Client: What is the target, and where does the binder sit?

Consultant: It is an HxlR family transcriptional regulator from Actinomycetes, possibly just one domain. A 63-residue minibinder lies against a mostly helical site, chiefly through its first and third helices. All structures and outcomes here come from computer prediction, with nothing measured experimentally.

Client: The target sequence is: MNKDGCEVFVSDCHVRAAVELINHTWDPVVVSALRMGPTRRSVLLGRISGASDKVLTESLRRLTSHGLVTRASSESRRDTALYELTALGASFASGPLAHLAEWAAEHQVELSSRQPPAGGGRTSEPA

The starting binder is: MNPIIKRIISIALPILIDDAKKKGASDEEIEKLKQLAKKVMKDGDEEDQEKFFEAFKKYRKKQ

In silico complex, binder last:
């Protein structure tokens, strides 16, 4: 009957996909990394510092299933495949993601200062 | 470094590079921007972080 709600509310699945992009560590990074055009997987992996091969594969699969990314052209091997943004993905990259980055750049000092106190105590010792 | 700031830099760097290229930045300048981002991601130096975001905002400006 219902399969996680997607078959009952088709537009809800698209809204859910957009929101889920923010919740995944690497999905917005992958979308941004593709903004410059079709990109080989190996190049993309090198651009995304800290992502494992498995994490990138999962991210590309999610983004593809949600219609933000497509595998460009006929390459059969993962390591030579070209990936690119769809029109929807490019709209997201140039709109919400760019705006998020701009806002964060404007507030980076405040965002950096939210770290919890280390060690749980202040020292009064002079240097 | 704040993990949120790391993610923001990762999102912002491709935007910065794209903007810089469209404004005629040389390959040498592009490489310097990439190395700055890499250094911030590695060391978390506050001065380098400020330089990165100042460059980002500069290239985001129209004209």
């Amino acid at each position: 009957m219902n399969k996680d709600g997607c078959e009952v509310f088709v537009s809800d699945c698209h809204v859910r996909a957009a929101v889920e992009l923010i919740n995944h560590t690497w999905d917005p990074v992958v979308v941004s990394a593709l903004r410059m055009g079709p990109t080989r997987r190996s190049v993309l992996l090198g651009r995304i510092s800290g992502a494992s091969d498995k994490v990138l594969t999962e991210s590309l699969r999610r983004l593809t299933s949600h219609g933000l990314v497509t595998r460009a052209s006929s390459e059969s091997r993962r390591d030579t495949a070209l990936y690119e943004l769809t029109a929807l993905g490019a709209s997201f990259a140039s709109g919400p993601l760019a705006h998020l980055a701009e806002w964060a750049a404007e507030h980076q000092v405040e965002l950096s200062s939210r770290q919890p106190p280390a060690g749980g105590g202040r020292t009064s010792e002079p240097a | 470094m704040n993990p949120i700031i790391k993610r923001i830099i990762s999102i912002a760097l491709p935007i910065l590079i794209d903007d810089a290229k469209k404004k005629g930045a040389s390959d040498e300048e592009i490489e310097k921007l990439k190395q700055l981002a890499k250094k911030v991601m590695k060391d978390g130096d506050e001065e380098d972080q400020e330089k990165f975001f100042e460059a980002f905002k500069k290239y985001r400006k129209k004209q």

The first variant changes binder I to M at position 5 and R to T at position 7. In helix 1, I5 rests against target Q108, L111 and S112, and R7 against T25. Does this favor or disfavor binding?

Consultant: It favors predicted binding, and this variant becomes the current lead. Both new residues keep the same partners, so contacts don't explain the gain or which replacement supplies it.

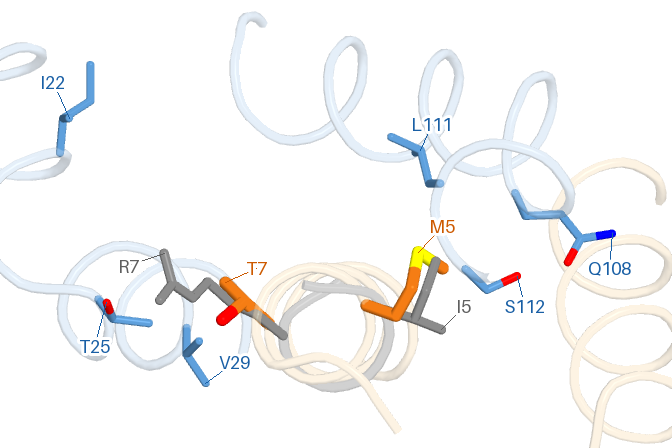
Binder I to M at position 5 and R to T at position 7 near target T25, Q108, L111 and S112, with old side chains gray, new ones orange and target residues blue. Each close-up shows one of several predicted models, with close polar atoms joined by dashes; the text counts only contacts that most of the models share.

Client: Take I to V at position 17 and Q to H at position 49. I17 touches target M36, while Q49, in helix 3, hydrogen-bonds to target Q108 and S112. Which binds more tightly, variant or current lead?

Consultant: The current lead, by prediction. V17 still meets M36, but H49 only grazes Q108, which binder M5 also loses. Histidine's ring probably cannot reproduce glutamine's hydrogen bonds, though V17 may contribute.

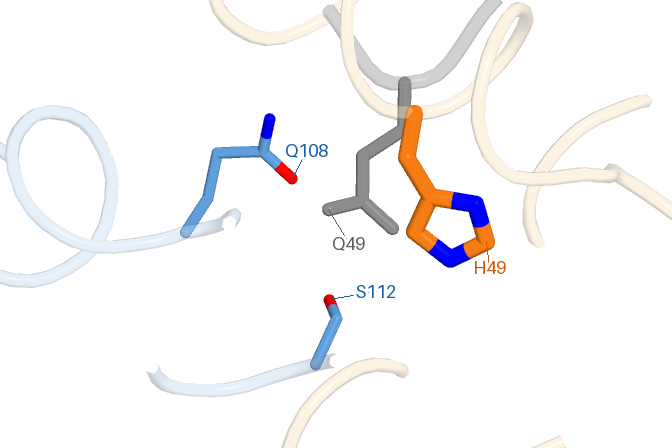
Q to H at position 49, with target Q108 and S112.

Client: What about E to R at position 50 and F to E at position 56? E50 skims target Q108 and V109; F56 lies on A101, E102 and A105. Does binding weaken or strengthen?

Consultant: Predicted binding weakens sharply, with no reliable placement of the binder. Putting a negative charge beside two alanines and the acidic E102 is a plausible cause, but R50 is not ruled out.

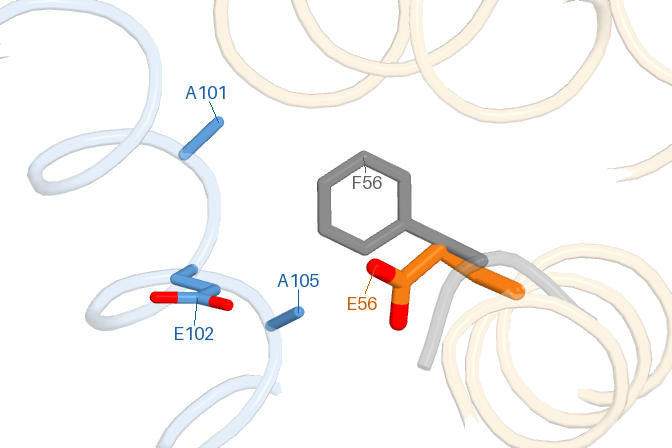
F to E at position 56, with target A101, E102 and A105.

Client: Try T to A at position 7 and Q to G at position 49, replacing the contact with target T25 and the bonds to Q108 and S112. Is binding diminished?

Consultant: Yes, greatly, in the model. A7 hardly reaches T25 or V29, G49 has no stable partner, and binder D18 loses packing against target R35 and M36. Glycine may also loosen helix 3.

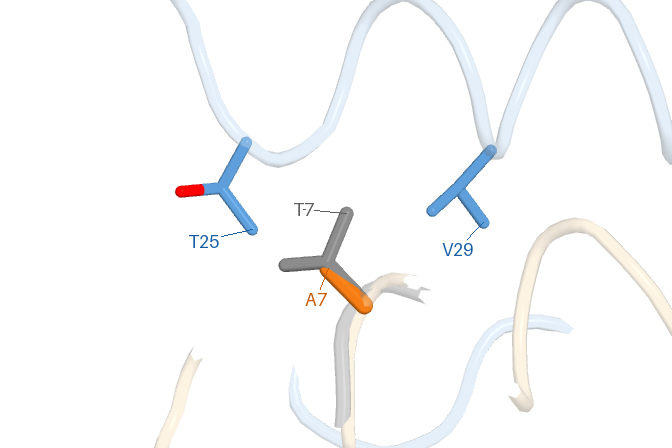
T to A at position 7, with target T25 and V29.

Client: Consider I to V at position 4 and R to A at position 60. I4 has no consistent target contact. R60, in helix 3, forms a salt bridge with target E102, near the similarly charged R35. Favorable or unfavorable?

Consultant: Strongly unfavorable to predicted binding. V4 remains uninvolved, A60 scarcely touches E102, and binder Q49 loses its hydrogen bonds. The missing salt bridge is the likelier cause.

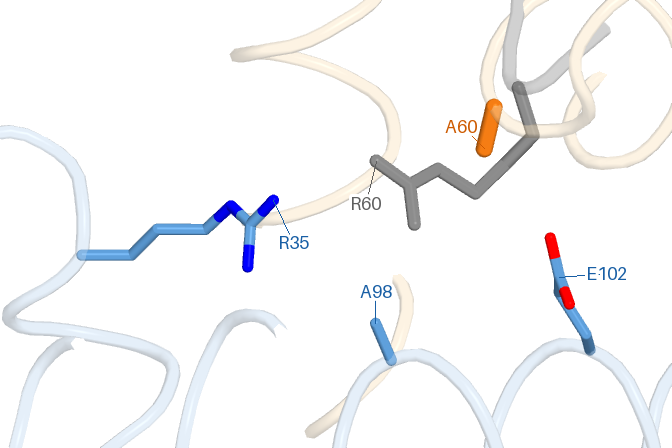
R to A at position 60, with target R35, A98 and E102.

Client: How about K to A at position 23, in helix 1, and K to R at position 34, in helix 2? Neither lysine steadily contacts the target. Which design binds more tightly?

Consultant: The variant is predicted to, and becomes the current lead. A23 has no stable partner, R34 approaches the likewise positive target R47, and binder M5 loses target S112. These contacts don't account for the improvement.

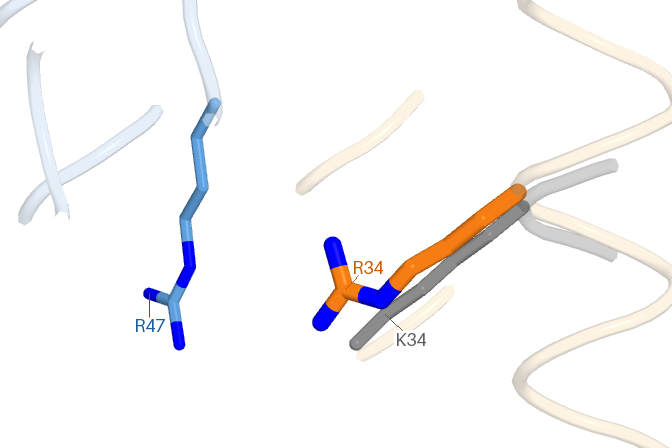
K to R at position 34, with target R47.

Client: Take P to D at position 14 and I to M at position 17. P14 nestles against target S32, A33 and R35, and I17 against M36. Weaker or stronger?

Consultant: Much weaker by prediction, with no dependable bound arrangement. Aspartate may be costly to bury where proline's nonpolar ring sat, although methionine could share responsibility.

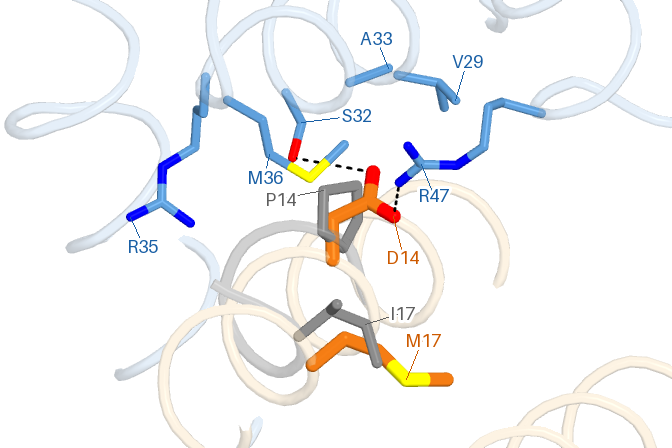
P to D at position 14 and I to M at position 17, with target S32, A33, R35 and M36.

Client: Try M to R at position 5 and K to M at position 57. M5 touches target Q108 and L111; K57, in helix 3, touches A105. Is binding diminished?

Consultant: Yes, predicted binding falls. R5 hydrogen-bonds to S112 instead, and M57 spreads across target E102, A105 and E106. However, binder N2 and Q49 lose their hydrogen bonds, suggesting that the new contacts disturb more useful ones.

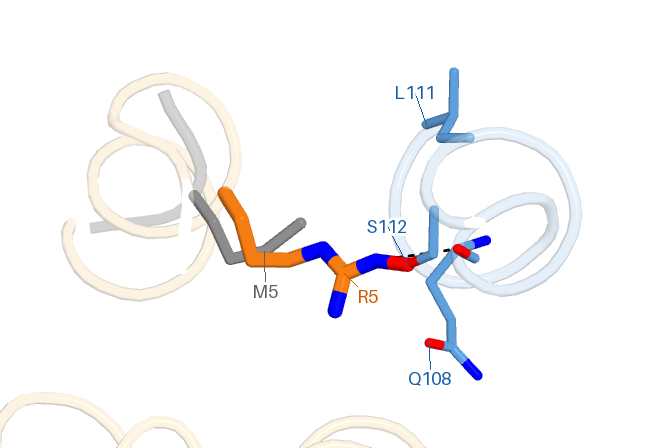
M to R at position 5, with target Q108, L111 and S112.

Client: What of I to L at position 15 and K to R at position 57? I15 leans on target R35 and A98, and K57 on A105. Does this favor binding?

Consultant: It disfavors modelled binding. L15 keeps both partners and R57 adds a hydrogen bond to A105's backbone, but binder D18 loses packing against R35. A subtle change in fit may outweigh the added bond.

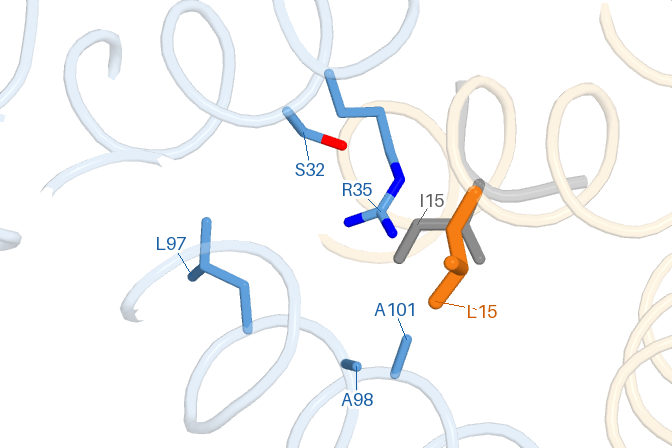
I to L at position 15, with target R35, A98 and A101.

Client: Consider I to L at position 8 and R to K at position 60. I8 contacts target A104, and R60 pairs with E102. Which design binds more tightly?

Consultant: The current lead is expected to. Yet L8 adds target L100, binder F53 gains A104, and K60 retains the salt bridge. The contacts leave the decline unexplained; perhaps lysine imperfectly mimics arginine's broad charged tip.

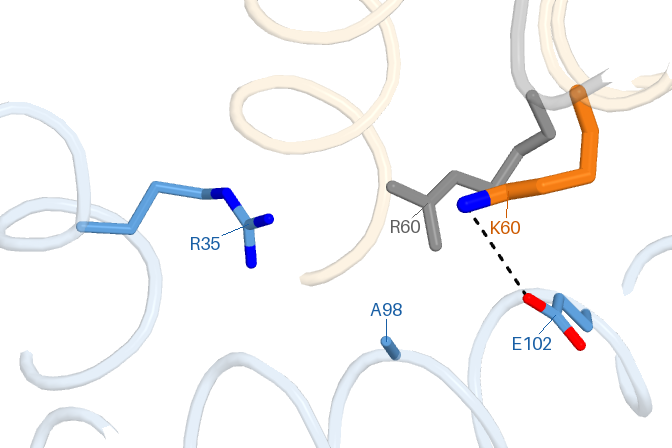
R to K at position 60, with target R35, A98 and E102.

Client: Take I to Y at position 11 and A to L at position 12. I11 sits against target P28 and V29, its backbone hydrogen-bonded to S32; A12 brushes A101. Does binding weaken or strengthen?

Consultant: It weakens drastically in the prediction, which finds no convincing pose. Both side chains grow, so either could crowd helix 1 off the target.

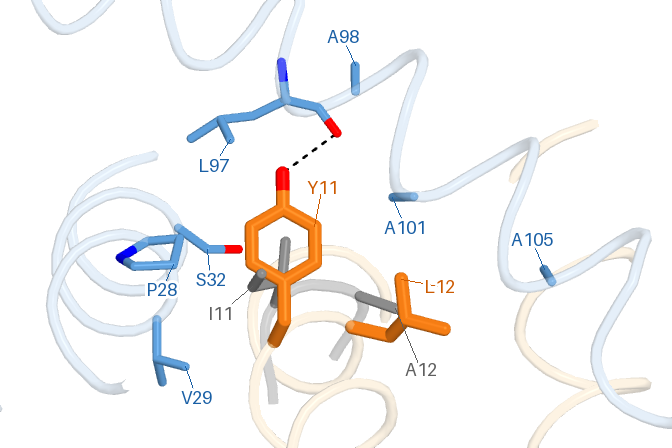
I to Y at position 11 and A to L at position 12, with target P28, V29, S32 and A101.

Client: And T to L at position 7 with I to W at position 11? T7 meets target T25, and I11 meets P28, V29 and S32. Is binding diminished?

Consultant: Yes, predicted binding drops steeply. Both keep their partners, L7 adding target V29 and W11 adding L100, while binder D18 loses packing against R35. Both variants with an aromatic at position 11 fare poorly, hinting at limited room, though neither isolates it.

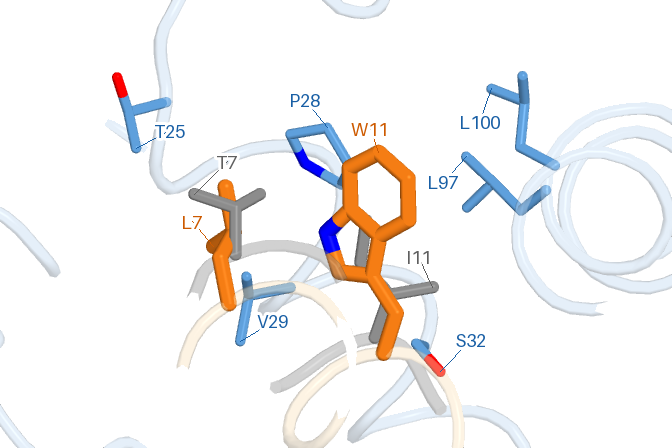
I to W at position 11 and T to L at position 7, with target T25, P28, V29 and L100.

Client: Try P to V at position 14 and R to Q at position 60. P14 touches target S32, A33 and R35, and R60 pairs with E102. Favorable or unfavorable?

Consultant: Highly unfavorable to computed binding. V14 loses R35, and neutral Q60 hydrogen-bonds to E102 without a salt bridge. Binder N2, I11 and Q49 each lose a hydrogen bond despite extra packing elsewhere. The lost charge probably matters, though valine may too.

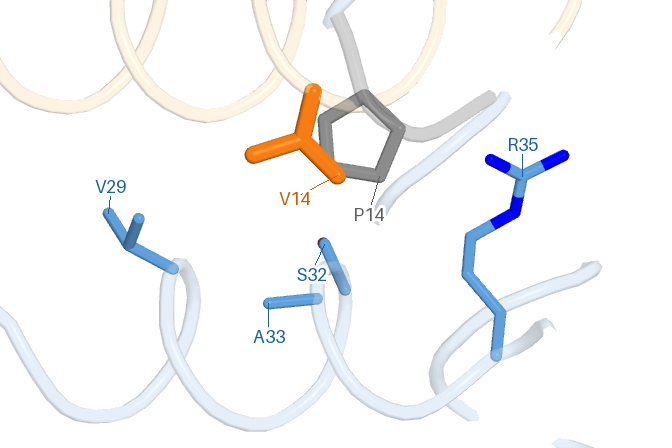
P to V at position 14, with target S32, A33 and R35.

Client: What about N to R at position 2 and P to A at position 14? N2, in a loop, hydrogen-bonds to the backbone of target L111; P14 meets S32, A33 and R35. Which design binds more tightly?

Consultant: Neither; they look equivalent in the model, so the current lead stays. R2 keeps the bond and reaches target R114. A14 retains only S32, and binder I11 loses its backbone bond. Proline appears dispensable here, unless R2 compensates.

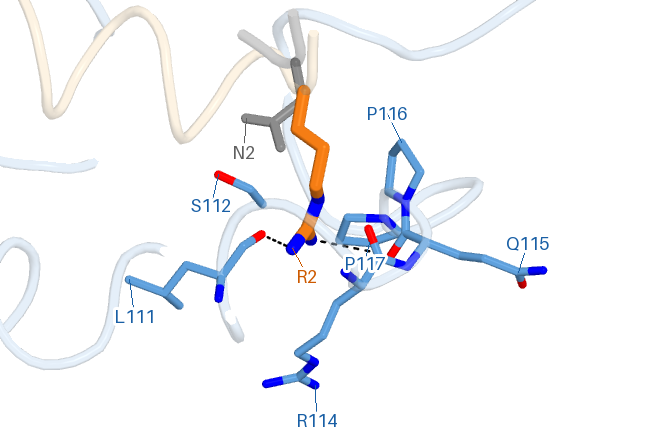
N to R at position 2, with target L111 and R114.

Client: Consider Q to A at position 49 and F to V at position 56. Q49 bonds to target Q108 and S112; F56 covers A101, E102 and A105. Weaker or stronger?

Consultant: Far weaker by prediction, without a trustworthy pose. Alanine cannot make glutamine's bonds, and valine covers less surface than phenylalanine, so helix 3 probably loses its hold at both positions.

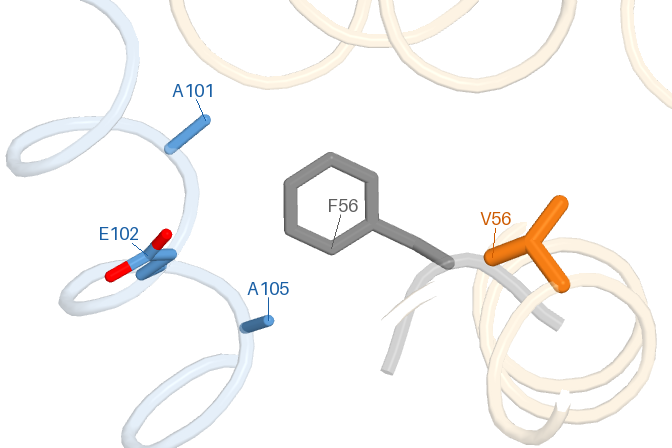
F to V at position 56, laid onto the earlier design's pose, with target A101, E102 and A105.

Client: Take N to S at position 2 and L to T at position 16. N2 bonds to target L111, while L16 has no regular target partner. Is binding diminished?

Consultant: No, predicted binding is about unchanged, and the current lead stays. Neither new residue contacts the target consistently, suggesting that the bond to L111 contributes little.

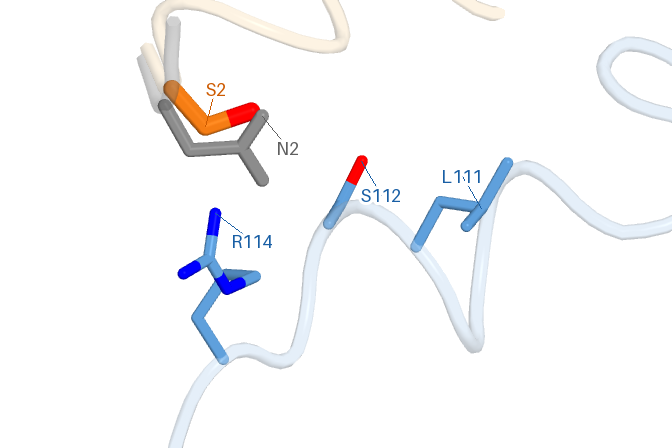
N to S at position 2, with target L111, S112 and R114.

Client: Try S to T at position 10 and I to N at position 17. S10 touches target V29, and I17 touches M36. Does this favor binding?

Consultant: It disfavors predicted binding. T10 keeps V29 and binder M5 regains target S112, but N17 only brushes M36. A polar amide is probably a poorer partner for methionine, though T10's effect isn't separable.

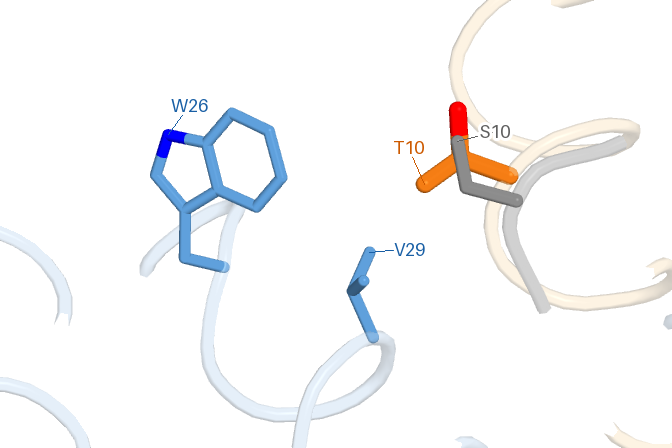
S to T at position 10, with target W26 and V29.

Client: What of I to L at position 8 and E to L at position 46? I8 touches target A104; E46, in helix 3, has no lasting target contact. Which design binds more tightly?

Consultant: The variant, by prediction, and it becomes the current lead. L8 spans L100 and A104, binder F53 gains A104, and L46 grazes target S112. Fuller nonpolar packing may help, but the same leucine at position 8 accompanied a decline alongside K60, so the credit remains uncertain.

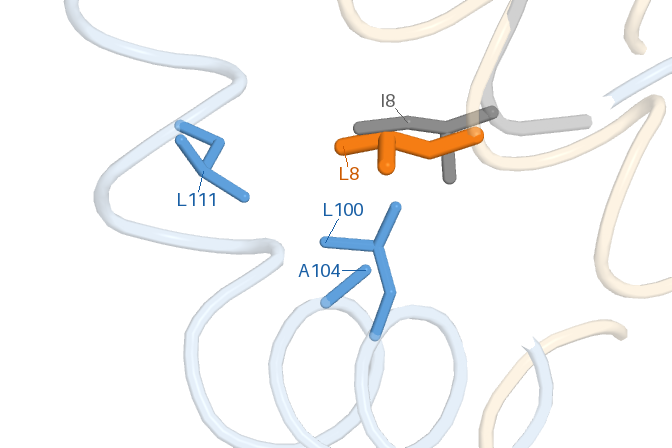
I to L at position 8, with target L100, A104 and L111.

Client: Consider I to V at position 15 and R to L at position 60. I15 contacts target R35 and A98, and R60 pairs with E102. Does binding weaken or strengthen?

Consultant: Modelled binding weakens greatly. V15 keeps its partners and, like binder A12, gains target A101. L60 touches E102 but offers no salt bridge, and binder Q49 loses its bond to target Q108. Lost charge is again a likely contributor.

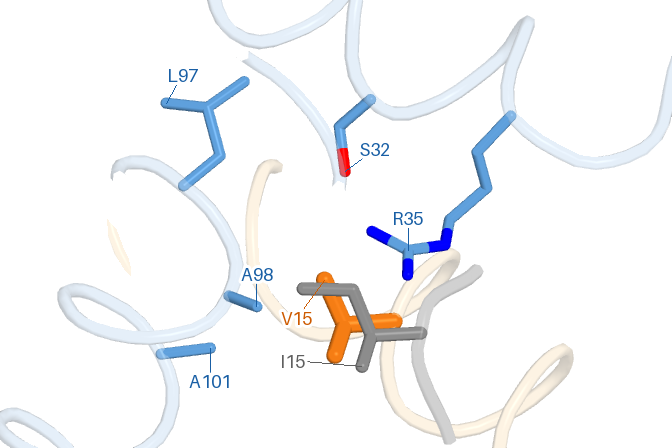
I to V at position 15, with target R35, A98 and A101.

Client: Which design is best overall?

Consultant: The current lead, carrying M5, T7, L8, A23, R34 and L46. It is predicted to bind far better than the start, with a confidently modelled interface.

Its sequence is: MNPIMKTLISIALPILIDDAKKAGASDEEIEKLRQLAKKVMKDGDLEDQEKFFEAFKKYRKKQ

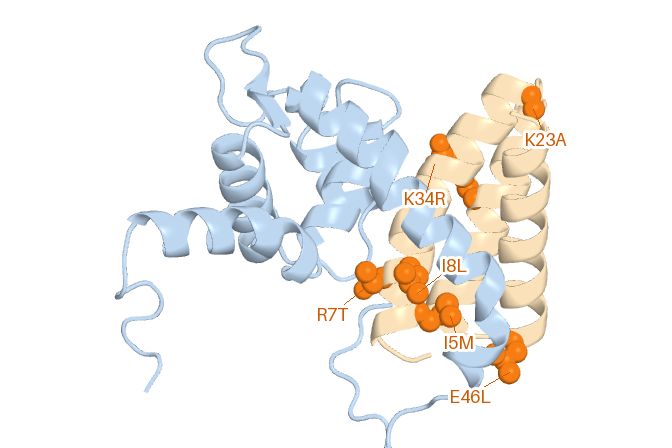
The final complex, target pale blue and binder pale orange, with side chains that differ from the start as orange spheres.

Client: What does this target want from a binder?

Consultant: The predictions favor well-fitted nonpolar packing supported by specific polar contacts, although paired replacements make individual preferences tentative.

On helix 1, they favor hydrophobic, nonaromatic side chains: M5 against target Q108 and L111, L8 against L100 and A104, I11 against P28 and V29, I15 against R35 and A98, and I17 against M36. Binder T7 and a compact residue at position 14 fill out that face, while D18 supplies a negative charge for target R35.

On helix 3, they favor aromatic F53 and F56 over the target's alanine-rich stretch from A101 to A105, glutamine at position 49 to bond with Q108 and S112, and arginine at position 60 for E102. Every variant replacing binder Q49, F56 or R60 fares worse, whereas position 2 looks tolerant.

They argue against acidic residues at binder positions 14 and 56, extra bulk at 11 and 12, a neutral residue at 60, and gaining new contacts at the expense of Q49's hydrogen bonds.